# Mutating a minibinder against an acylphosphatase from Niabella

The target was an acylphosphatase from the bacterium Niabella, a member of a family of small enzymes that hydrolyse acyl phosphates. The chain shown may be one domain of a longer protein.

Target sequence: MKTKKIVITGKVQGVFFRKSAKEQADIMGILGTAENQSDGSVLIYAAGDEEPLQRFTDWCRKGPANATVTQVEVTDVPETQEYRWFEILG

The binder was a 93-residue minibinder, mostly helical, with a very acidic tail.

Starting binder sequence: SEEMREVFDQLDEEEAKIGYEFLQAMAEGFFNKGYNYYELHKLLREFIKEHGLSPRAQDLFYELASVFRKMMEKYEKEEEGEGEEEEEEEEEQ

Backbone model:
Amino acid sequence: MKTKKIVITGKVQGVFFRKSAKEQADIMGILGTAENQSDGSVLIYAAGDEEPLQRFTDWCRKGPANATVTQVEVTDVPETQEYRWFEILG
Amino acid sequence: SEEMREVFDQLDEEEAKIGYEFLQAMAEGFFNKGYNYYELHKLLREFIKEHGLSPRAQDLFYELASVFRKMMEKYEKEEEGEGEEEEEEEEEQ
């Protein structure tokens, strides 16, 4: 199991991005969190197998229909958190 | 639960029997083995493969897992005594 930090920039708040990301993560068996940032970005920590994580990251580059994604920054991070499911924080 | 019953009503008799076995495995994994949803999702894929489920039955089994996951989340929130599902409304405006 791997963990990725994903920062999504664009018109990504107020468009159901976090809710849609949770739906995708739950389908793919990915744990983690999604949180709106004060700068207008969405911060996601995603944990799972490499192949599902790649599919999830690829989805983040598109987002839901009403989103406009201009940048996705992906960073591999140490597994320092234990997640039980994918959760929306704020 | 009503959601669980609604999914089972869409399964034929043999599929429903497999569905009950699947839910028992999910409950054992979550309550007795401490499985998170990544591990429970692996059980879902194993059951699909082991029983050769049709695409329609696979979709219904994904729905069973989704309903179970919602129950997991409710169970954990009740133990924490904080937070409610309805407070996550900001993106629905």

The site combined several surfaces of the target. One helix offered Lys22, Asp26, Ile27 and Met28, with Gly29 just beyond it. Leu31 and Gly48 lay in strands, and Met1, Asp49, Arg84 and Trp85 in loops. The site was therefore part greasy and part charged, with Trp85 as its broadest hydrophobic feature.

The binder met it mainly with its third and fourth helices. Binder Tyr37, Tyr38 and His41 came from helix 3, and Arg69, Met72, Glu73 and Glu76 from helix 4. Asn36 sat in the loop just before helix 3.

All structures and outcomes here were computed, not measured, so real binding could differ from what is described. Each mutant was compared with the incumbent, the best design up to that point.

## p.Asn36Lys + p.Met72Gln

For the p.Asn36Lys + p.Met72Gln mutant, binding to the target probably deteriorated sharply, and the starting design remained the incumbent. In that design, binder Asn36 packed against target Leu31 and Arg84, while Met72 on helix 4 lay against Trp85. The mutant's placement on the target was too uncertain for its new contacts to be read. Lysine would have brought a positive charge towards Arg84, which is also positive, and this may have contributed. The pair did not show which mutation mattered more.

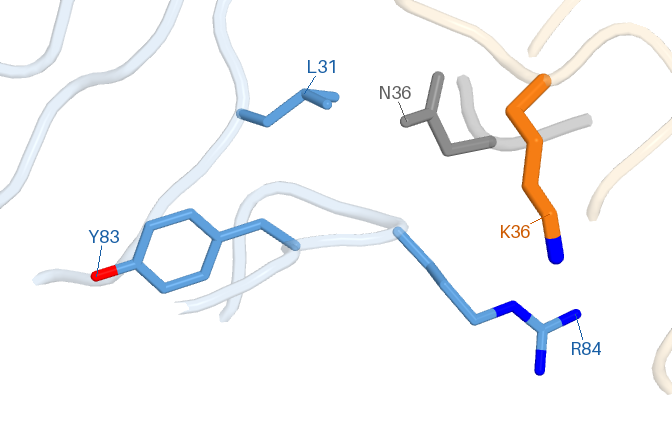
Close-up of p.Asn36Lys near target residues Leu31, Tyr83 and Arg84, with the old side chain in gray, the new one in orange and the target's residues in blue. Here and below, any dashes link polar atoms that lie close in one sampled model; the text goes by what most predictions agree on, which may be fewer bonds.

## p.Glu73Arg + p.Glu92Leu

The p.Glu73Arg + p.Glu92Leu mutant probably bound the target far worse, so the incumbent stood. Binder Glu73, on helix 4, had formed a salt bridge with target Lys22 and packed on Trp85, although it also sat close to the like-charged Asp26. Glu92, in the tail, had no steady contact with the target. Again the model gave no dependable pose. Arginine could not replace the salt bridge to Lys22 and would have set two positive charges near each other, a likely though unproven handicap.

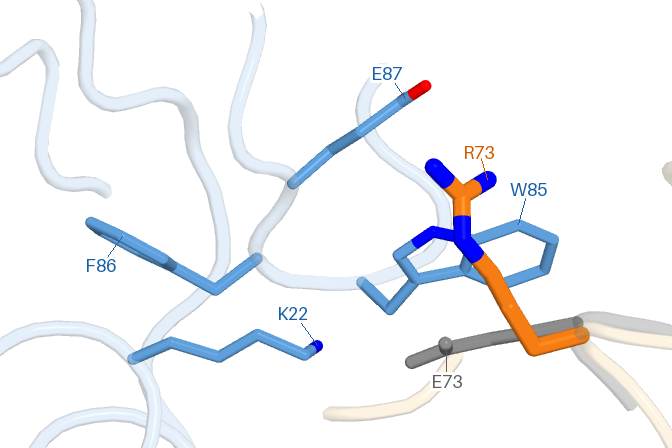
Close-up of p.Glu73Arg, with the mutant laid onto the earlier design's pose, near target residues Lys22, Trp85, Phe86 and Glu87.

## p.Asn36Lys + p.Glu76Gln

Owing to p.Asn36Lys + p.Glu76Gln, the complex probably weakened greatly, and neither mutation was kept. Asn36 was the loop residue resting on target Leu31 and Arg84. Glu76, on helix 4, packed on Arg84 and Trp85 and formed a salt bridge with Arg84. Glutamine is similar in size to glutamate but carries no charge. With the mutant's pose unreliable, the fate of these contacts could not be followed. Lysine at position 36 would again have faced Arg84 with a like charge, which may have played a part. The separate effect of glutamine at position 76 stayed unknown.

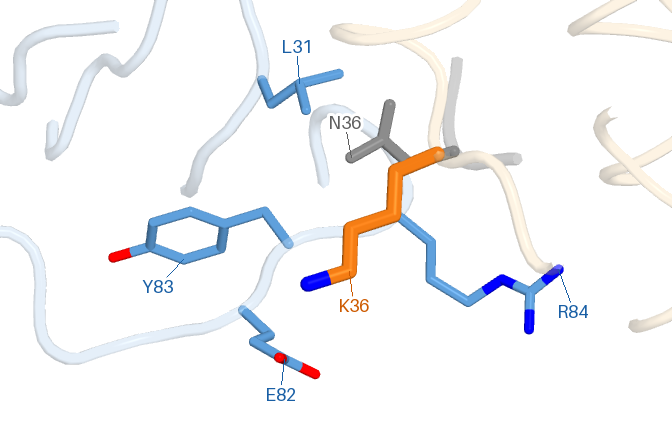
Close-up of p.Asn36Lys near target residues Leu31, Glu82, Tyr83 and Arg84.

## p.Tyr37Val + p.Tyr62Gly

For the p.Tyr37Val + p.Tyr62Gly mutant, binding to the target probably deteriorated by a wide margin, leaving the incumbent in place. Binder Tyr37, on helix 3, packed on target Asp26 and Trp85, and its backbone hydrogen-bonded to the backbone of Arg84. Tyr62, on helix 4, only grazed Ile27. No pose of the mutant could be trusted. Valine has neither the bulk nor the hydroxyl of tyrosine, so poorer contact at position 37 is a reasonable suspicion, but the glycine could also have contributed.

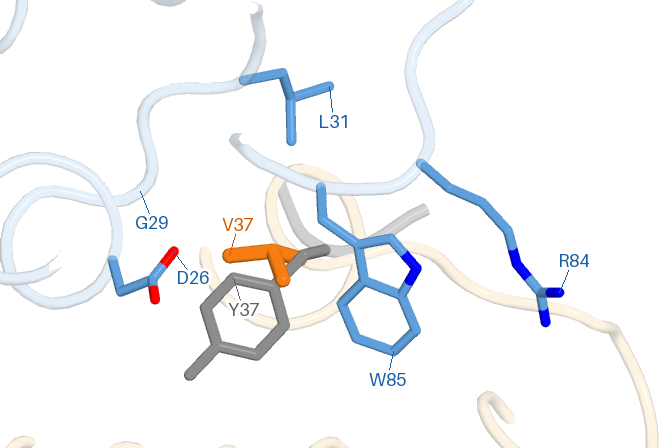
Close-up of p.Tyr37Val near target residues Asp26, Gly29, Leu31, Arg84 and Trp85.

## p.Glu73Leu + p.Glu91Lys + p.Glu92Tyr + p.Gln93Phe

The p.Glu73Leu + p.Glu91Lys + p.Glu92Tyr + p.Gln93Phe mutant probably bound the target much worse, and the incumbent was retained. Three of the mutations fell in the tail, where the original residues had no steady contact. The fourth replaced Glu73, the helix 4 partner of target Lys22. The binding pose was once more too doubtful to interpret. Leucine might have suited nearby Trp85, but it could not form a salt bridge with Lys22, and that loss may have counted. With four mutations made together, no single one can be blamed.

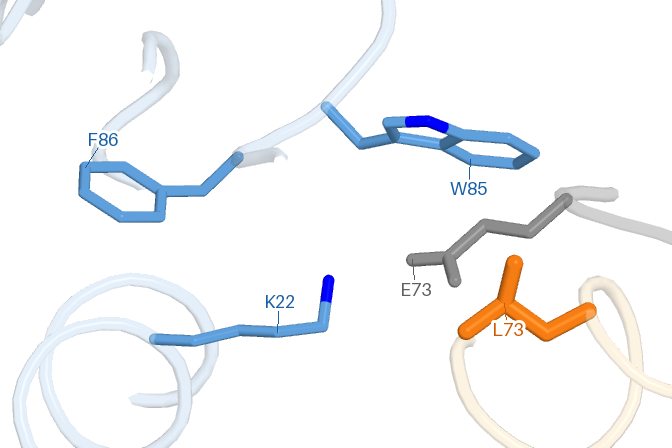
Close-up of p.Glu73Leu near target residues Lys22, Trp85 and Phe86.

## p.Glu73Pro + p.Glu91Tyr

Owing to p.Glu73Pro + p.Glu91Tyr, the complex probably weakened severely, and the incumbent did not change. Glu73 had both its salt bridge to target Lys22 and its packing on Trp85 to lose, whereas Glu91, in the tail, had no steady contact. The prediction did not settle on a usable pose. Proline cannot carry the negative charge and fits poorly within a helix, which may explain much of the result, though the tail mutation was not tested apart.

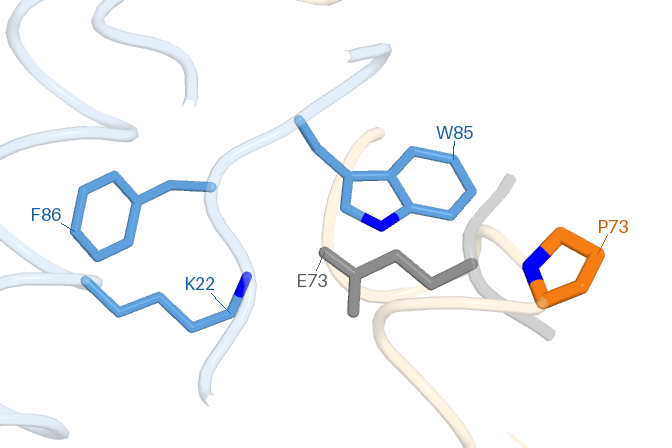
Close-up of p.Glu73Pro near target residues Lys22, Trp85 and Phe86.

## p.Glu6Arg + p.Gln93Pro

For the p.Glu6Arg + p.Gln93Pro mutant, binding to the target probably improved, and it became the new incumbent. Binder position 6, on helix 1, had no steady target contact before or after. At the end of the tail, Pro93 came into light contact with target Gln13 and Gly14, where Gln93 had made no steady contact. Elsewhere, binder Phe30 on helix 2 began to pack on Arg84, while Glu76 lost its packing there but kept its salt bridge. These small shifts do not clearly explain the gain.

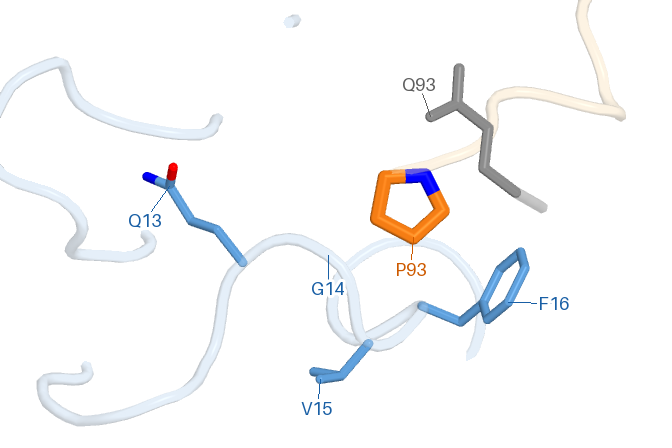
Close-up of p.Gln93Pro, with the old binder laid onto the new pose, near target residues Gln13, Gly14, Val15 and Phe16.

## p.Glu76Val + p.Glu90Asp

The p.Glu76Val + p.Glu90Asp mutant probably bound the target better, and both mutations were carried forward. Glu76 had formed a salt bridge with target Arg84 and packed on Trp85. Val76 gave up the salt bridge but packed on both residues. In the tail, Asp90 made slight contact with the target's Arg18 and Asn36, where Glu90 had no steady contact. A plausible reason for the gain is that hydrophobic valine suited the face of Trp85, although the tail mutation came with it.

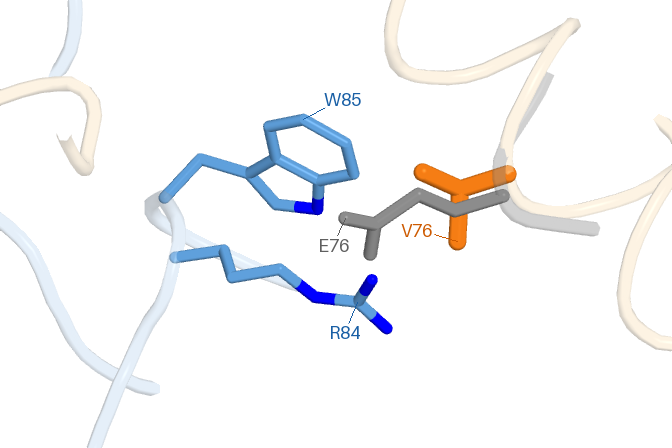
Close-up of p.Glu76Val near target residues Arg84 and Trp85.

## p.Arg69Asn + p.Glu73Thr

Owing to p.Arg69Asn + p.Glu73Thr, the complex probably weakened greatly, and the incumbent was kept. Binder Arg69, on helix 4, had formed a salt bridge with target Asp26 while lying close to Lys22. Asn69 kept only a hydrogen bond to Asp26. Thr73 still packed on Trp85 but no longer had the salt bridge to Lys22.

Other contacts moved as well. Tyr37 gained packing on Leu31 and a side-chain hydrogen bond to the backbone of Asp26, and the His41 side chain gained one to the backbone of Gly29. Met72 lost its packing on Trp85. The missing negative charge opposite Lys22 probably outweighed the gains, in line with the earlier mutants at position 73, but the pair leaves some doubt.

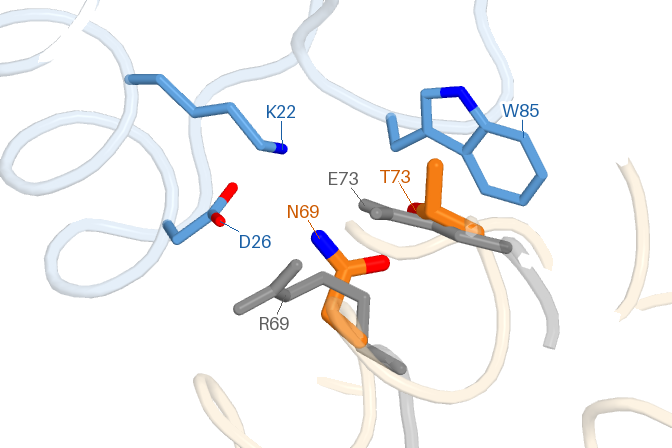
Close-up of p.Arg69Asn and p.Glu73Thr near target residues Lys22, Asp26 and Trp85.

## p.Phe30Tyr + p.Val76Asp

For the p.Phe30Tyr + p.Val76Asp mutant, binding to the target probably deteriorated, plainly but less drastically than in the mutants that had failed before it. The incumbent remained. Tyr30, on helix 2, kept Phe30's packing on target Trp85 and added Arg84. Asp76 formed a salt bridge with Arg84 but lost the packing that Val76 had made on Arg84 and Trp85. The new charge pair apparently did not repay the lost hydrophobic contact, if position 76 was indeed the cause.

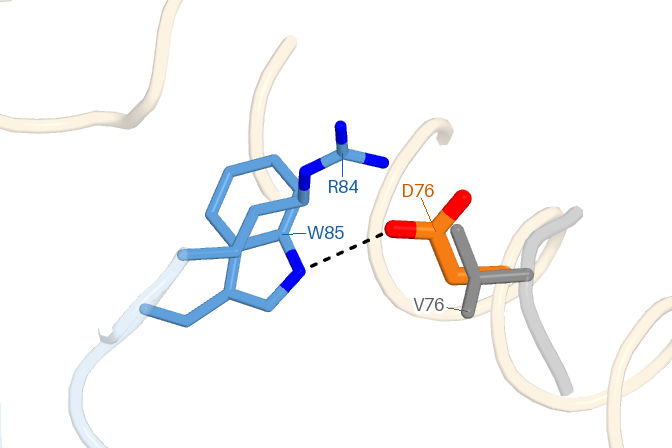
Close-up of p.Val76Asp near target residues Arg84 and Trp85.

## p.Asn36Asp + p.Asp90Phe

The p.Asn36Asp + p.Asp90Phe mutant probably bound the target far worse, and the incumbent held. Asp36 still packed on target Leu31 and Arg84, as binder Asn36 had done. In the tail, Phe90 brushed Phe16 instead of the target's Arg18 and Asn36. Farther away, Phe30 and Met72 both lost their packing on Trp85. That loss may have contributed, but the contacts at the mutated positions do not explain so large a drop.

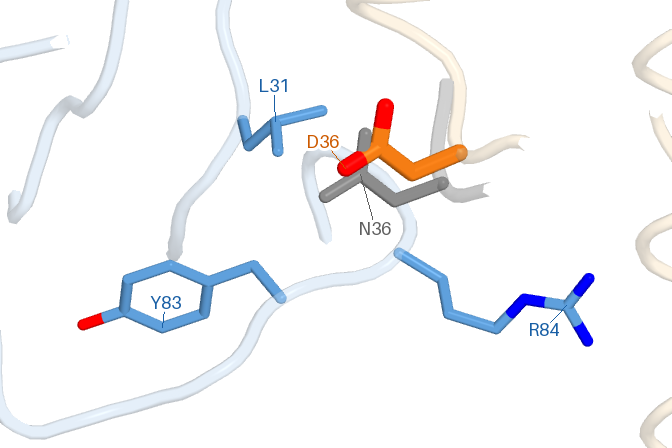
Close-up of p.Asn36Asp near target residues Leu31, Tyr83 and Arg84.

## p.Ser66Leu + p.Glu89Leu

Owing to p.Ser66Leu + p.Glu89Leu, the complex probably strengthened, and the mutant became the incumbent. Ser66, on helix 4, had no steady contact, whereas Leu66 packed on target Asp26 and Ile27. In the tail, Leu89 lightly touched Ile88. Tyr37 also gained packing on Gly29, while Phe30 lost its packing on Trp85. The likeliest benefit was a hydrophobic side chain placed against Ile27, although the contribution of Leu89 was not separated.

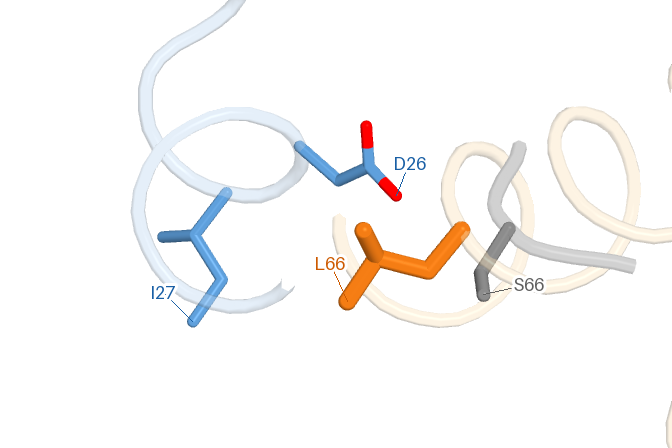
Close-up of p.Ser66Leu near target residues Asp26 and Ile27.

## p.Tyr37Phe + p.Tyr38Phe

For the p.Tyr37Phe + p.Tyr38Phe mutant, binding to the target probably deteriorated markedly, so both tyrosines stayed in the incumbent. Each mutation removed a hydroxyl and kept the aromatic ring. Phe37 retained its packing on target Trp85 and the backbone hydrogen bond with Arg84, but lost its packing on Asp26 and Gly29. Phe38 still packed on Met1, Leu31, Gly48 and Asp49, without Tyr38's hydrogen bond to Asp49.

Nearby, His41 lost its side-chain hydrogen bond to the backbone of Ile27, and Leu66 lost its packing on Ile27. The reduced contact at position 37 may have contributed, but the double mutant could not separate the two tyrosines.

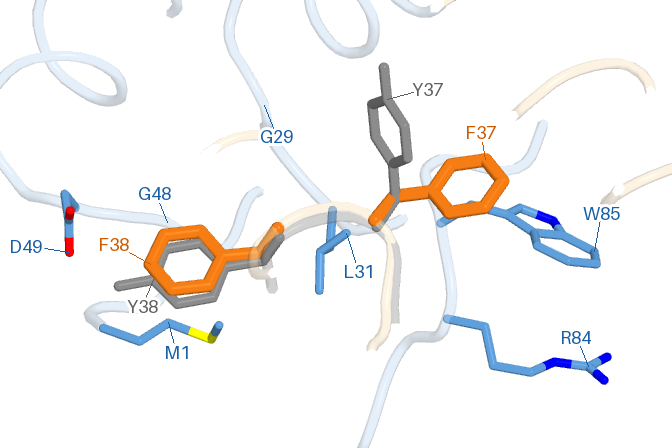
Close-up of p.Tyr37Phe and p.Tyr38Phe near target residues Met1, Gly29, Leu31, Gly48, Asp49, Arg84 and Trp85.

## p.Leu66Val + p.Glu91Gln

The p.Leu66Val + p.Glu91Gln mutant probably bound the target about equally well, and the incumbent was not replaced. Val66, smaller than leucine, only grazed target Asp26 and lost the packing on Ile27. Gln91 kept a faint contact with Phe16 but not with Arg18. Meanwhile, Phe30 regained its packing on Trp85, and the Tyr37 side chain gained a hydrogen bond to the backbone of Asp26. These gains may have offset the weaker contact at position 66.

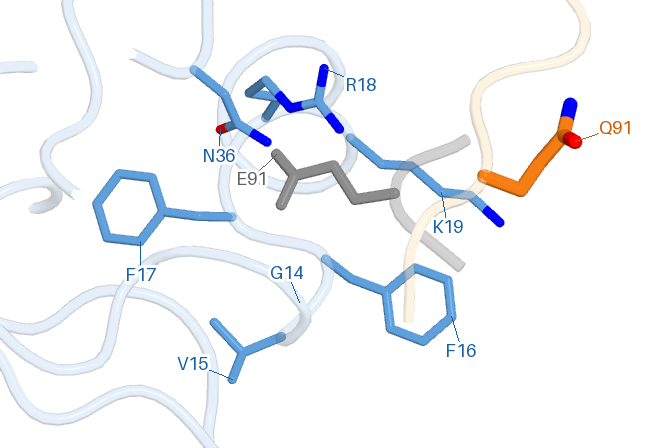
Close-up of p.Glu91Gln near target residues Gly14, Val15, Phe16, Phe17, Arg18, Lys19 and Asn36.

## p.Leu43Ile + p.Tyr62Leu + p.Glu91Gln + p.Glu92Gln

Owing to p.Leu43Ile + p.Tyr62Leu + p.Glu91Gln + p.Glu92Gln, the complex probably strengthened, and all four mutations entered the incumbent. Position 43, on helix 3, had no steady target contact before or after. On helix 4, Leu62 packed on target Ile27, which Tyr62 had merely grazed. The tail gave up its contacts: Glu91 had touched Phe16 and Arg18, and Glu92 had packed on Phe16. Tyr37 also gained a side-chain hydrogen bond to the backbone of Asp26. Better hydrophobic contact with Ile27 is a sensible explanation, though not an isolated one.

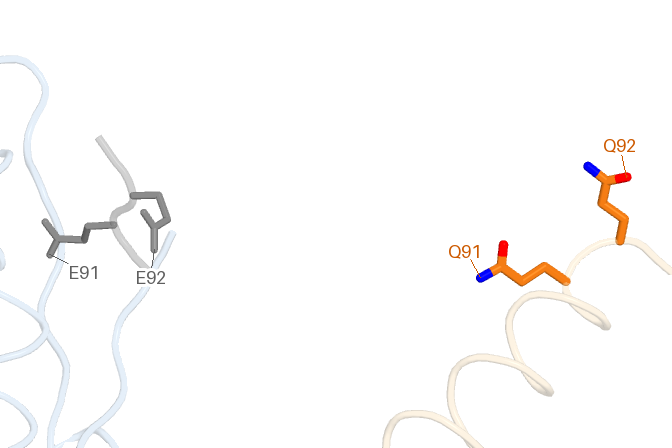
Close-up of p.Glu91Gln and p.Glu92Gln, with the old binder laid onto the new pose and no target residue close enough to be drawn.

## p.Arg69Leu + p.Glu80Gln

For the p.Arg69Leu + p.Glu80Gln mutant, binding to the target probably improved, and it took over as the incumbent. Arg69 had formed a salt bridge with target Asp26, packed on Asp26 and Trp85, and sat near the like-charged Lys22. Leu69 kept the packing without the charge. Farther along helix 4, Gln80 lost Glu80's salt bridge with Arg84. Phe30 packed on Trp85 again, while Glu73 came close to the like-charged Asp26. Leucine probably helped by keeping hydrophobic contact with Trp85 while removing a positive charge near Lys22.

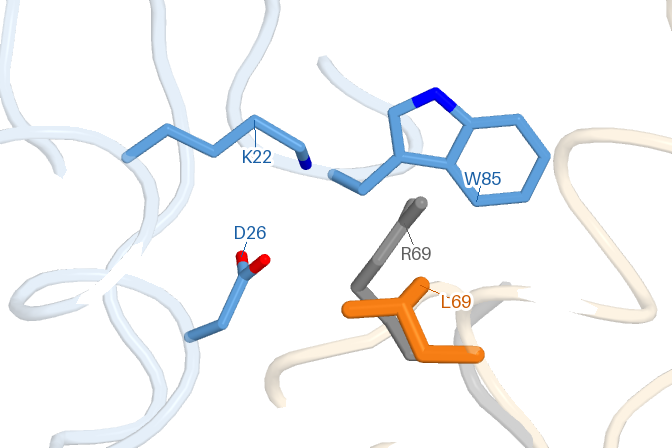
Close-up of p.Arg69Leu near target residues Lys22, Asp26 and Trp85.

## p.Phe30Leu + p.Leu66Ile + p.Leu69Phe + p.Glu88Asp

The p.Phe30Leu + p.Leu66Ile + p.Leu69Phe + p.Glu88Asp mutant probably bound the target far worse, and none of its mutations was kept. Leu30 merely touched target Arg84 and lost the packing on Trp85. Phe69 packed on Asp26 but no longer on Trp85. Ile66 preserved Leu66's contacts with Asp26 and Ile27, and Asp88 lightly touched Arg18. Tyr37 lost its packing on Asp26 and Gly29, and its side-chain hydrogen bond to the backbone of Asp26. Reduced cover over Trp85 may have been important, but four simultaneous mutations prevent a firm assignment.

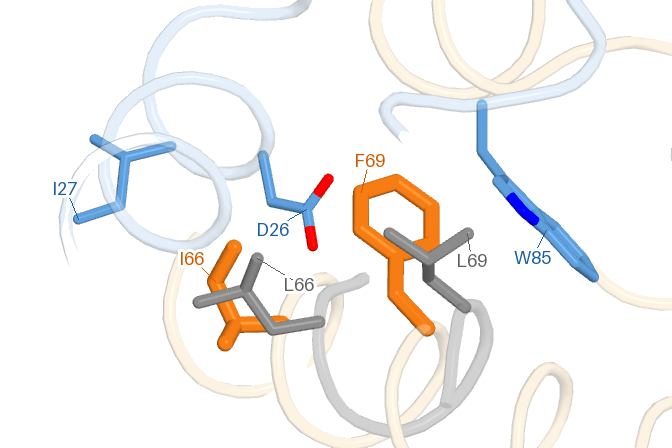
Close-up of p.Leu66Ile and p.Leu69Phe near target residues Asp26, Ile27 and Trp85.

## p.Tyr38Phe + p.Glu86His

With p.Tyr38Phe + p.Glu86His, the complex probably stayed about as strong as before, and the incumbent was left unchanged. Phe38 lost the hydrogen bond to target Asp49 but kept all the packing on Met1, Leu31, Gly48 and Asp49. Position 86, in a loop, had no steady contact with either residue. The aromatic packing at position 38 therefore seemed to matter more than the hydroxyl.

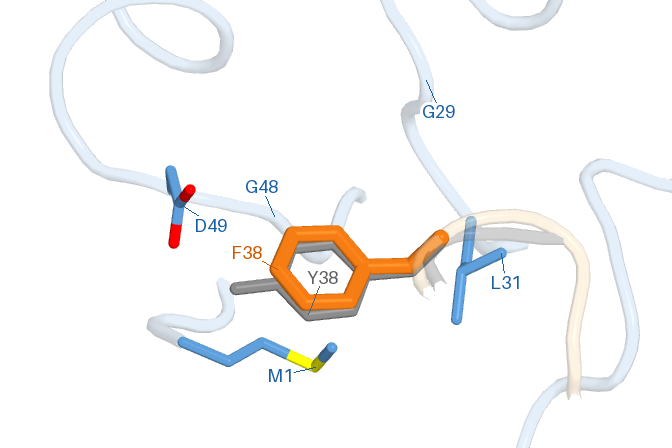
Close-up of p.Tyr38Phe near target residues Met1, Gly29, Leu31, Gly48 and Asp49.

## p.Leu89Tyr + p.Gln91Leu

For the p.Leu89Tyr + p.Gln91Leu mutant, binding to the target probably persisted unchanged, and the incumbent stayed. Both positions lay in the tail. Tyr89 brushed target Arg18, where Leu89 had no steady contact, and Leu91 lost Gln91's faint touch on Phe16. Exchanging one marginal contact for another would be expected to have little effect.

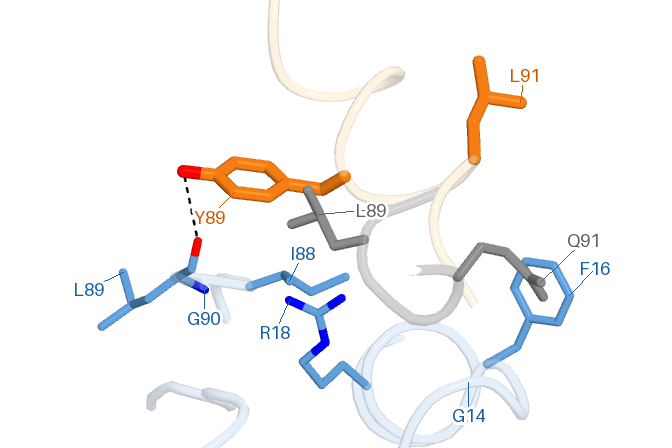
Close-up of p.Leu89Tyr and p.Gln91Leu near target residues Gly14, Phe16, Arg18, Ile88, Leu89 and Gly90.

## The best design and what this target wants

The best design overall was the p.Arg69Leu + p.Glu80Gln mutant, which also carried every mutation accepted before it. Its binding was predicted to be far better than that of the starting design.

Final binder sequence: SEEMRRVFDQLDEEEAKIGYEFLQAMAEGFFNKGYNYYELHKILREFIKEHGLSPRAQDLFLELALVFLKMMEKYVKEEQGEGEEEEELDQQP

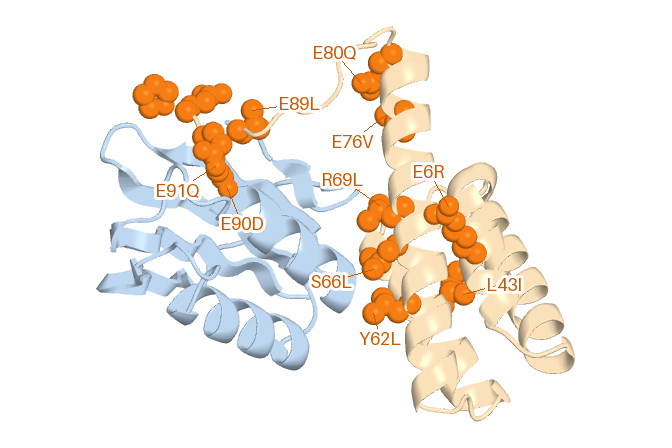
The whole final complex, with the target in pale blue, the binder in pale orange and the side chains that differ from the start shown as orange spheres.

The predictions favored a hydrophobic strip along binder helix 4. Leucine at positions 62 and 66 faced target Ile27, while Leu69 and Val76 packed against Trp85. Each arrived in a mutant predicted to improve, though always with other mutations. Valine at position 66 did about as well as leucine in combination. At position 76, aspartate was part of a plainly worse mutant despite its salt bridge to Arg84. At position 69, asparagine and phenylalanine appeared only in mutants that fared far worse.

One charge in helix 4 seemed worth keeping. Glu73 paired with target Lys22, and replacing it with arginine, leucine, proline or threonine always accompanied a large predicted loss. Every one of those mutants carried other mutations, so the evidence is consistent rather than conclusive.

On helix 3, the predictions favored tyrosine at position 37, since valine and phenylalanine both appeared in much poorer mutants. Position 38 needed an aromatic ring to cover Met1, Leu31 and Gly48, but its hydroxyl looked dispensable. His41 and Arg45 also made polar contacts in the final model, the latter a salt bridge with Asp49, but neither was mutated. In the loop before helix 3, Asn36 was best left alone: lysine and aspartate both came with large losses, and the aspartate result had no clear explanation.

Phe30 packed on Trp85 in some models and not in others, so its value is less certain. The tail made mostly faint, changeable contacts and tolerated several mutations, which makes it a poor place to look for the main source of binding. Overall, the predictions favored greasy side chains over Ile27 and Trp85, a negative charge opposite Lys22 and tyrosine at position 37, and they advised against trading contact with Trp85 for a new charge.